# Shaping a nanobody against a Desulfovibrio Hpt domain

A binder to a helical surface that mixes nonpolar and charged side chains must cover the former without burying the latter unpaired. This was the problem posed by an Hpt domain-containing protein from Desulfovibrio, where leucine, methionine, valine and aromatic residues lay among acidic and basic ones. No binding was measured: the structures were predicted, and every outcome was inferred from them.

Target sequence: MSTPGFDPDLFLEYLGDDRELAVELLTAFTEDAPVRLADLTSAVEALDFESATRSAHSLKGMCGVLRDREVAALALEMETAARTRDEAALHAALPKLTHGLREVLDRAAAFLASGPRAA

Starting nanobody (VHH): EVQLVESGGGLVQPGGSLRLSCAASGGDFDMELAGWFRQAPGKEREFVAAILLEAGLKAYADSVKGRFTISADNSKNTAYLQMNSLKPEDTAVYYCAKYDSGGTKDWGQGTLVTVSS

This is the structural model for those sequences.
């Protein structure tokens, strides 16, 4: 089976089907993850490996709690490149993580717009 | 085995404040998310607040936003719930829960908060 992206059913299951918790946590994610990505992007541009490691680590944790294994793995790849000060790997990983996060954010927004009031 | 111990509950007047603590102990911890839930007599347990321990991401139930603040001290494996502007409807047994990365959830035994004149 191919690696799934953000799956709201898996996320809800992890949270014991507590929809209020799920909605509030996902809302917080949609507000915070773009800020973390901007911090990461700036750190990569400055070759600030310590800041890049911290930002990637935070994004990994956020995607993990959302049960999105694919994007969490991209964040781990980014964290590893930053921790080992591997400039080439860092530059190669950032576009992949950026794309993956945009997809998660889009799916999170779609869930928030329709999930609680599904017809 | 991870064990969760809540503390800080008690009797307080409306408008008052309390701080709850949830200390985790035991062996190695693989804790990803910590949360506070509450259960009033005759009601189902409900979500209050949660914090993603490594990233600091926080979530709150609408009924407590602006009055309650969740925080964590990862060096002490402890989560906190600062409860301000308490109301009689906040009266409940408050439970700490922690979720590991594998989806296992652990609960504390609860601490009673009573808000009454």
């Amino acid at each position: 089976m191919s690696t799934p992206g953000f799956d709201p059913d898996l996320f809800l299951e992890y949270l014991g089907d507590d929809r209020e918790l799920a909605v509030e946590l996902l809302t917080a994610f949609t507000e915070d993850a773009p800020v973390r990505l901007a911090d990461l992007t700036s750190a990569v541009e400055a070759l600030d490996f310590e800041s890049a490691t911290r930002s990637a680590h935070s994004l990994k944790g956020m995607c993990g709690v959302l049960r999105d294994r694919e994007v969490a793995a991209l964040a781990l790849e980014m964290e590893t490149a930053a921790r080992t000060r591997d400039e080439a790997a860092l530059h190669a990983a950032l576009p992949k993580l950026t794309h993956g996060l945009r997809e998660v954010l889009d799916r999170a927004a779609a869930f928030l717009a329709s999930g609680p009031r599904a017809a | 085995e991870v064990q969760l111990v809540e503390s800080g509950g008690g009797l307080v007047q409306p408008g008052g404040s309390l701080r709850l603590s949830c200390a985790a102990s035991g062996g190695d911890f693989d804790m990803e998310l910590a949360g506070w839930f509450r259960q009033a007599p005759g009601k189902e347990r409900e979500f209050v607040a949660a914090i993603l321990l490594e990233a600091g991401l926080k979530a709150y139930a609408d009924s407590v936003k602006g009055r309650f603040t969740i925080s964590a001290d990862n060096s002490k494996n402890t989560a906190y719930l600062q409860m301000n502007s308490l109301k009689p409807e906040d009266t409940a047994v408050y439970y700490c829960a922690k979720y590991d990365s594998g989806g296992t959830k652990d609960w504390g035994q609860g601490t009673l908060v009573t808000v009454s004149s």

Residues are numbered sequentially along each chain, not by an antibody scheme. A script made each variant by editing the running best, initially the starting nanobody.

## L57I/G103E

Binder Leu57, in CDR2, lay against target Leu25, Ala28, Phe29 and Asp32, while Gly103, in CDR3, grazed target Tyr14 and Arg67. With L57I/G103E, the binder was predicted to be far looser than the running best. It could not be placed reliably on the target, so no contacts were available to explain the loss or assign it to either edit.

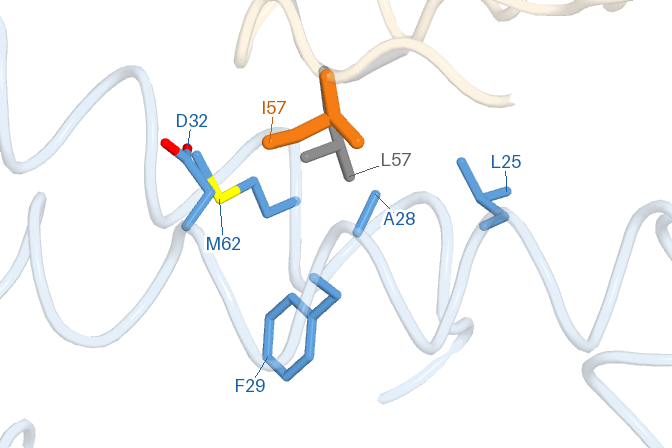
L57I laid onto the earlier pose near target Leu25, Phe29 and Met62, with the old side chain gray, the new one orange and target residues blue. In every panel, a dashed line is a polar contact in that particular model; the discussion ignores those that don't recur across predictions.

## E32D/S101T

Binder Glu32, in CDR1, hydrogen-bonded to target Tyr14, touched Val65 and formed a salt bridge with Arg67, which also made a backbone hydrogen bond with the binder's CDR3 Ser101. Given E32D/S101T, predicted binding dropped. Both links to target Arg67 survived, but the Tyr14 bond disappeared, as did a salt bridge from binder framework Lys65 to target Glu24. Aspartate, one methylene shorter, probably could not reach both partners.

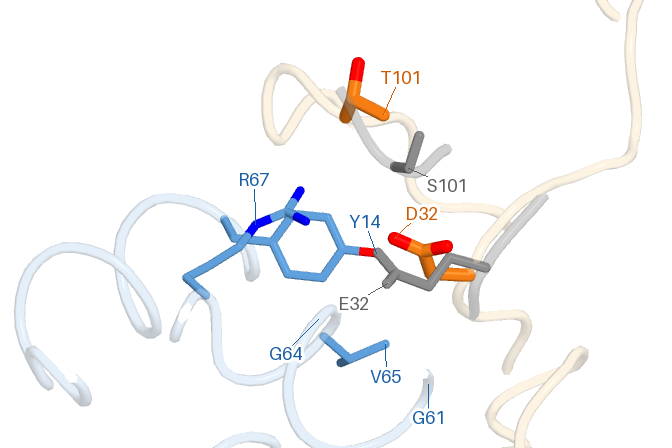
E32D/S101T with target Tyr14, Val65 and Arg67.

## G103S/K105Y

In the binder's CDR3, Gly103 brushed target Tyr14 and Arg67, and Lys105 brushed target Leu15 and Gly16. G103S/K105Y made modelled binding much weaker. Neither new residue kept a steady contact, and binder Glu32, Leu52 and Lys65 parted from target Val65, Met62 and Glu24, respectively. These peripheral positions may have influenced how the whole binder sat.

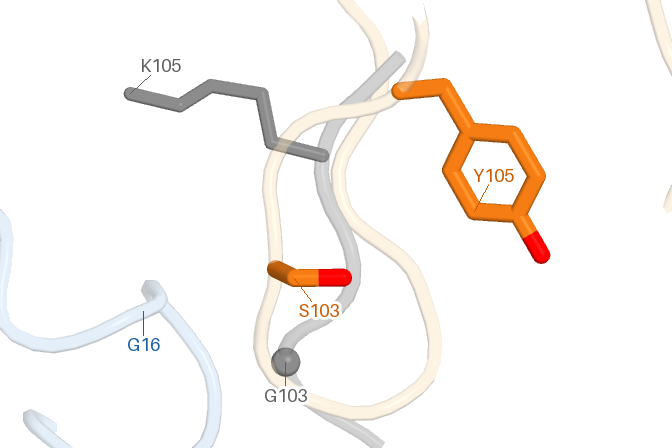
G103S/K105Y near target Gly16, with the old binder laid onto the new pose.

## E32R/A55P

Binder Glu32 linked target Tyr14 and Arg67, and Ala55, in CDR2, rested on target Ser58 and Met62. Computed affinity for E32R/A55P was sharply down. The pose shifted, leaving binder Arg32 without a stable partner and Pro55 against target Gly61. Repulsion from target Arg67 and proline's constraint on the loop were both plausible causes.

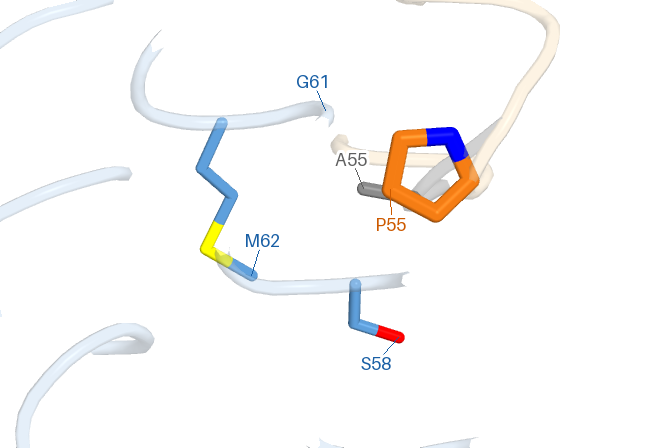
A55P with target Ser58, Gly61 and Met62.

## S101D/G103S

Binder Ser101 made its backbone hydrogen bond with target Arg67, and Gly103 sat at the margin of the same patch. The S101D/G103S variant was predicted to bind more loosely than the running best. Binder Asp101 formed a salt bridge with target Arg67, and Ser103 skimmed target Glu13 and Tyr14. However, binder Glu32 and Leu52 lost their packing against target Val65 and Met62, which the new charge pair apparently did not repay.

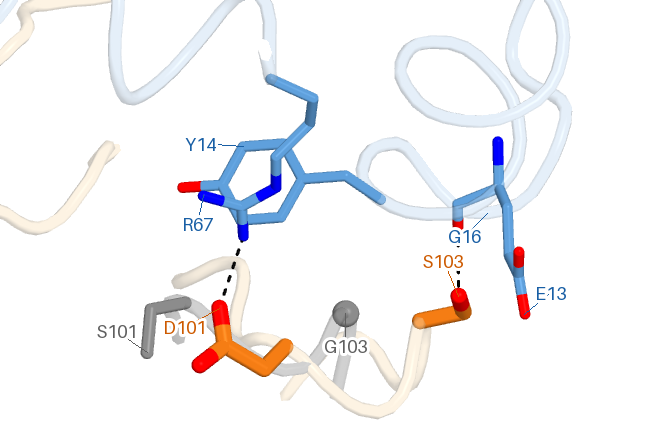
S101D/G103S near target Glu13, Tyr14 and Arg67, with the old binder laid onto the new pose.

## E32L/G103W

Binder Glu32 made polar bonds to target Tyr14 and Arg67, both of which binder Gly103 only grazed. With E32L/G103W, predicted binding fell steeply. The tryptophan covered target Tyr14 and Leu15, but the leucine retained only Val65. Binder Tyr99 left target Tyr14, and binder Glu54 lost its hydrogen bond to target His57. Added nonpolar surface seemed a poor substitute for the polar links.

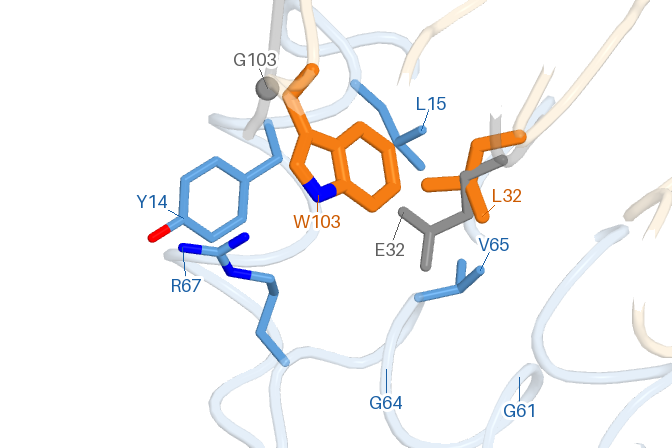
E32L/G103W with target Tyr14, Leu15, Val65 and Arg67.

## A55S/Y99F

Binder Ala55 touched target Ser58 and Met62, while Tyr99, in CDR3, lay on target Tyr14 and Leu15. A55S/Y99F made predicted binding stronger, and both edits entered the running best. The new residues kept the same partners, so the contacts did not explain the gain. Removing a hydroxyl near nonpolar surface may have lowered the cost of shedding water, but neither edit was tested alone.

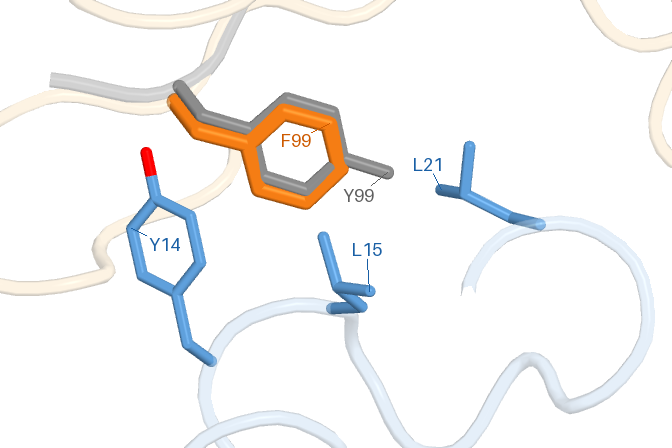
Y99F with target Tyr14, Leu15 and Leu21.

## E32H/L52F

Binder Glu32 still joined target Tyr14 and Arg67, and Leu52, in CDR2, nestled among target Leu25, Met62 and Val65. Expected affinity was down for E32H/L52F. The histidine lost both polar links. The phenylalanine kept leucine's partners, but binder Ser55 and Leu57 separated from target Met62 and Phe29, respectively, suggesting that the ring crowded its neighbours.

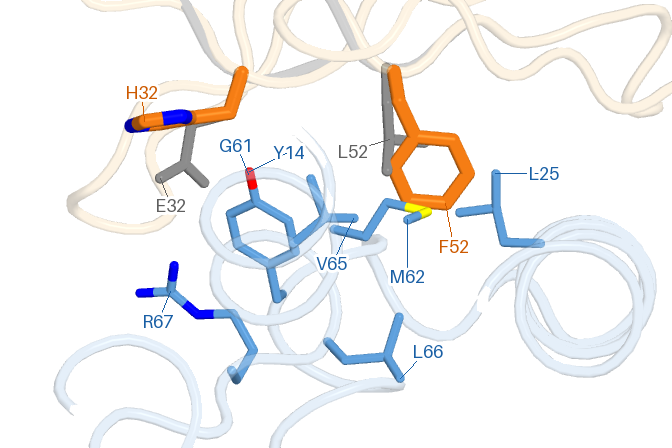
E32H/L52F with target Tyr14, Leu25, Met62, Val65 and Arg67.

## L57V/G103R

Binder Leu57 now contacted target Ala28, Phe29 and Asp32, and Gly103 remained near target Tyr14 and Arg67. L57V/G103R was modelled as far looser than the running best. The valine touched target Met62 but missed Phe29, the arginine found no lasting partner, and binder Ser101 lost its bond with target Arg67. Shorter reach and an added positive charge could both have contributed.

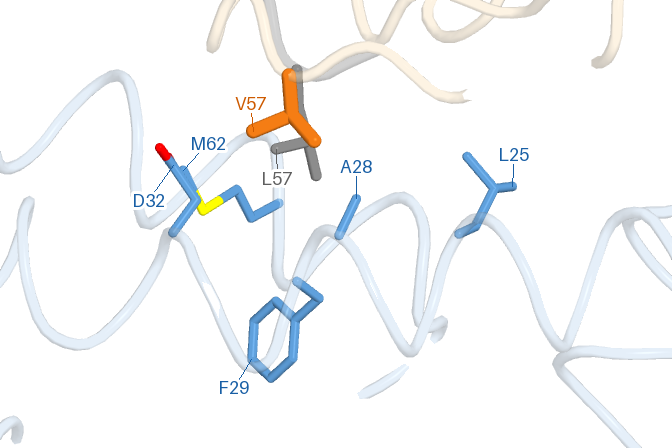
L57V with target Ala28, Phe29, Asp32 and Met62.

## L57A/K58E

Binder Leu57 packed against target Ala28, Phe29 and Asp32, whereas its CDR2 neighbour Lys58 scarcely reached target Ala28. Given L57A/K58E, computed binding dropped greatly, and no dependable pose emerged. Removing most of the leucine and placing an acid near an acidic helix were possible causes that no contacts could confirm.

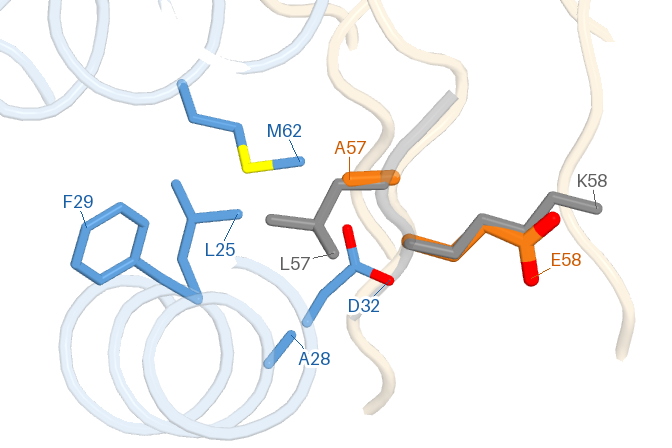
L57A/K58E laid onto the earlier pose near target Ala28, Phe29 and Asp32.

## F99L/S101A

Binder Phe99 covered target Tyr14 and Leu15, and Ser101 hydrogen-bonded with target Arg67. F99L/S101A made predicted binding weaker. Both positions kept their partners, so the backbone bond did not require serine, but binder Ala59 left target Leu25 and the salt bridge to target Glu24 broke. An aromatic ring may have seated the binder better than leucine did.

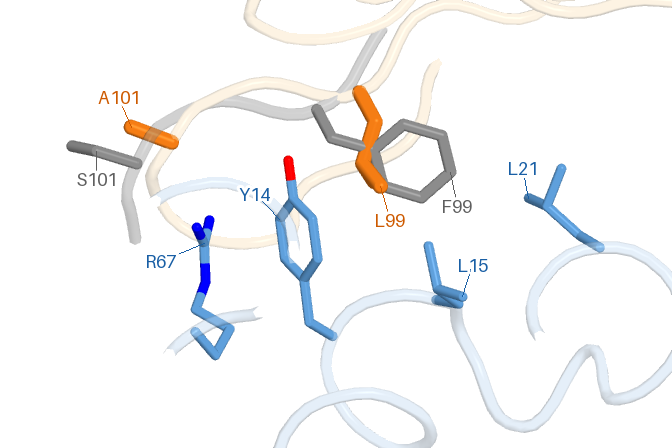
F99L/S101A with target Tyr14, Leu15, Leu21 and Arg67.

## S55E/L57S

Binder Ser55 rested on target Ser58 and Met62, and Leu57 on target Ala28, Phe29 and Asp32. For S55E/L57S, modelled affinity was far lower, and the binder's placement was too uncertain to yield contacts. A charge and a small polar group would presumably suit this partly nonpolar surface poorly.

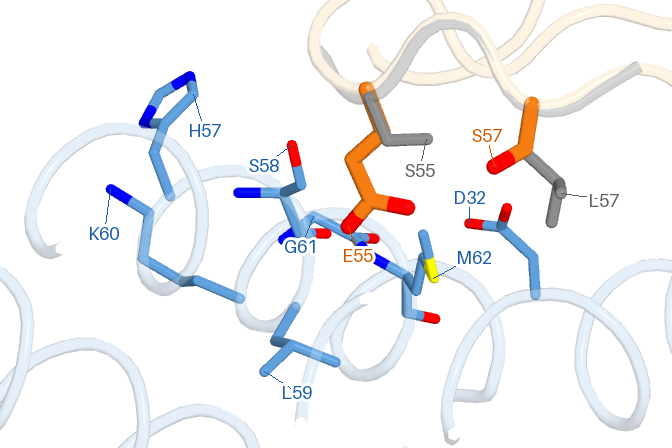
S55E/L57S laid onto the earlier pose near target Asp32, Ser58 and Met62.

## S55T/L57M

S55T/L57M changed the same binder pair, Ser55 beside target Ser58 and Met62, and Leu57 beside target Ala28, Phe29 and Asp32. The variant was predicted to be about on par with the running best and was not carried forward. The methionine kept all of leucine's partners and added target Leu25 and Met62, while the threonine exchanged target Met62 for Gly61. A long, flexible nonpolar chain could apparently stand in for leucine.

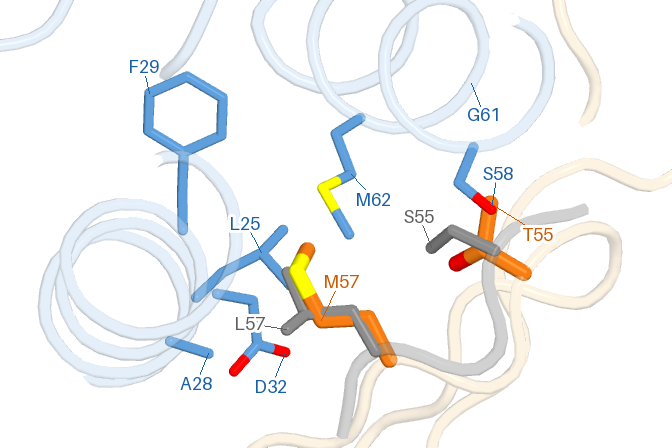
S55T/L57M with target Leu25, Phe29, Ser58, Gly61 and Met62.

## A59L/F99M

Binder Ala59, in CDR2, sat against target Glu24 and Leu25, and Phe99 against target Tyr14 and Leu15. With A59L/F99M, expected binding dropped sharply. Those contacts persisted, but binder Leu33 lost target Leu25 and binder Leu57 lost target Phe29. The bulkier leucine may have propped the surfaces apart, although losing the ring could also have mattered.

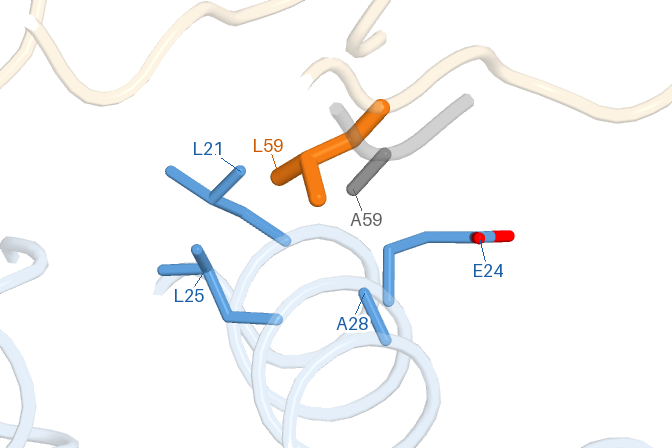
A59L with target Leu21, Glu24, Leu25 and Ala28.

## L33V/L57F

Binder Leu33, in CDR1, touched target Leu25, while Leu57 met target Ala28, Phe29 and Asp32. L33V/L57F made computed binding much weaker. The valine turned to target Tyr14 and Val65, and the phenylalanine traded target Phe29 for Met62. Binder Leu52 and Ser55 both lost that methionine, so the ring may have displaced existing packing.

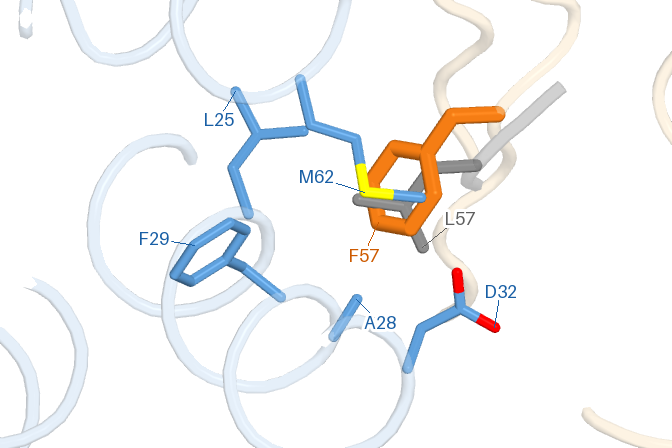
L57F with target Ala28, Phe29, Asp32 and Met62.

## A50R/K105R

Binder Ala50, in CDR2, made only glancing contact with target Leu21, as Lys105 did with target Leu15 and Gly16. Predicted affinity for A50R/K105R was steeply down. In a different pose, binder Arg50 touched target Ala28 and paired with Glu31, while binder Arg105 lay on target Leu15 and Leu21 and bonded to the former's backbone. The original arrangement probably lacked room for arginine in place of alanine.

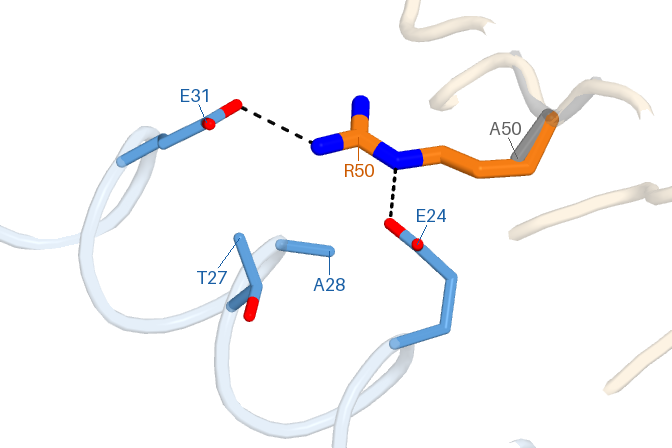
A50R near target Glu24, Ala28 and Glu31, with the old binder laid onto the new pose.

## S55A/F99R

Binder Ser55 contacted target Ser58 and Met62, and Phe99 contacted target Tyr14 and Leu15. With S55A/F99R, the binder was expected to be looser than the running best. The arginine kept both partners and hydrogen-bonded to their backbones, the alanine swapped target Met62 for Gly61, and the salt bridge to target Glu24 was lost. Partly burying a charge may have cost more than the new bonds returned.

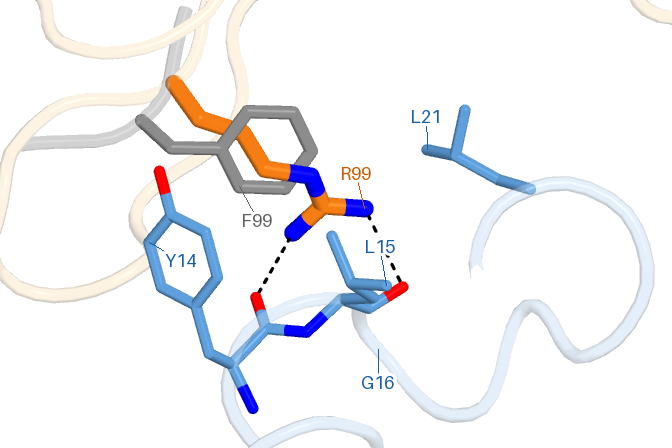
F99R with target Tyr14, Leu15, Gly16 and Leu21.

## L52I/T104N

Binder Leu52 lay among target Leu25, Met62 and Val65, whereas Thr104, in CDR3, had no consistent target contact. Given L52I/T104N, predicted binding rose, and both edits joined the running best. The isoleucine kept those partners and added target Gly61. Binder Leu33 regained target Val65, and binder Glu54 reached target Gly61 and formed a salt bridge with Lys60. Since the asparagine made no steady contact, a closer fit around the isoleucine was the likelier explanation, though the edits were not separated.

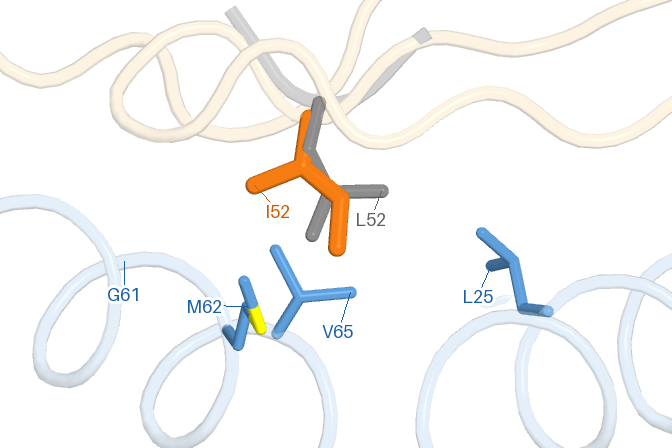
L52I with target Leu25, Gly61, Met62 and Val65.

## L33I/I52R

Binder Leu33 and Ile52 shared target Leu25 and Val65, with the isoleucine also touching target Gly61 and Met62. L33I/I52R made modelled binding far weaker. No trustworthy pose remained to show why, but a long, charged arginine was probably hard to accommodate in this nonpolar patch.

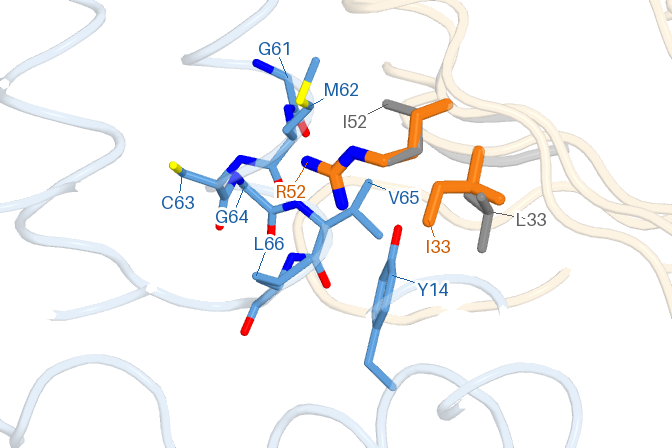
L33I/I52R laid onto the earlier pose near target Gly61, Met62 and Val65.

## The resulting design

The overall best design carried L52I/A55S/Y99F/T104N. It was predicted to bind far better than the starting nanobody, and its interface was modelled with confidence.

Final sequence: EVQLVESGGGLVQPGGSLRLSCAASGGDFDMELAGWFRQAPGKEREFVAAIILESGLKAYADSVKGRFTISADNSKNTAYLQMNSLKPEDTAVYYCAKFDSGGNKDWGQGTLVTVSS

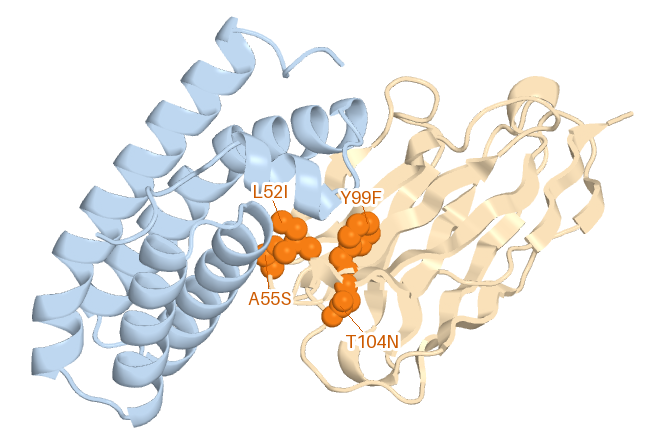
The whole final complex, with the target pale blue, the binder pale orange and the side chains of L52I/A55S/Y99F/T104N as orange spheres.

## What this target wants from a binder

The predictions favored closely fitted aliphatic side chains over target Leu25, Phe29, Met62 and Val65, supplied by binder Leu33, Ile52 and Leu57. Methionine appeared tolerable at position 57, whereas every variant with a smaller, beta-branched or aromatic residue there fared far worse. Small residues suited binder positions 50, 55 and 59, and phenylalanine at 99 was preferred over target Tyr14 and Leu15.

Around this centre, the predictions favored binder Glu32, whose length and charge served both target Tyr14 and Arg67. Binder Glu54 and Lys65 added salt bridges to target Lys60 and Glu24, binder Ser101 made a backbone bond with target Arg67, and framework Phe47 covered target Glu20, Leu21 and Glu24.

Because edits came in pairs, these preferences remained inferences. Within that limit, the predictions argued against replacing binder Glu32 or Gly103, adding bulk at positions 50 and 59, or placing charge on the nonpolar patches. They favored modest changes that preserved the existing packing over new contacts gained at its expense.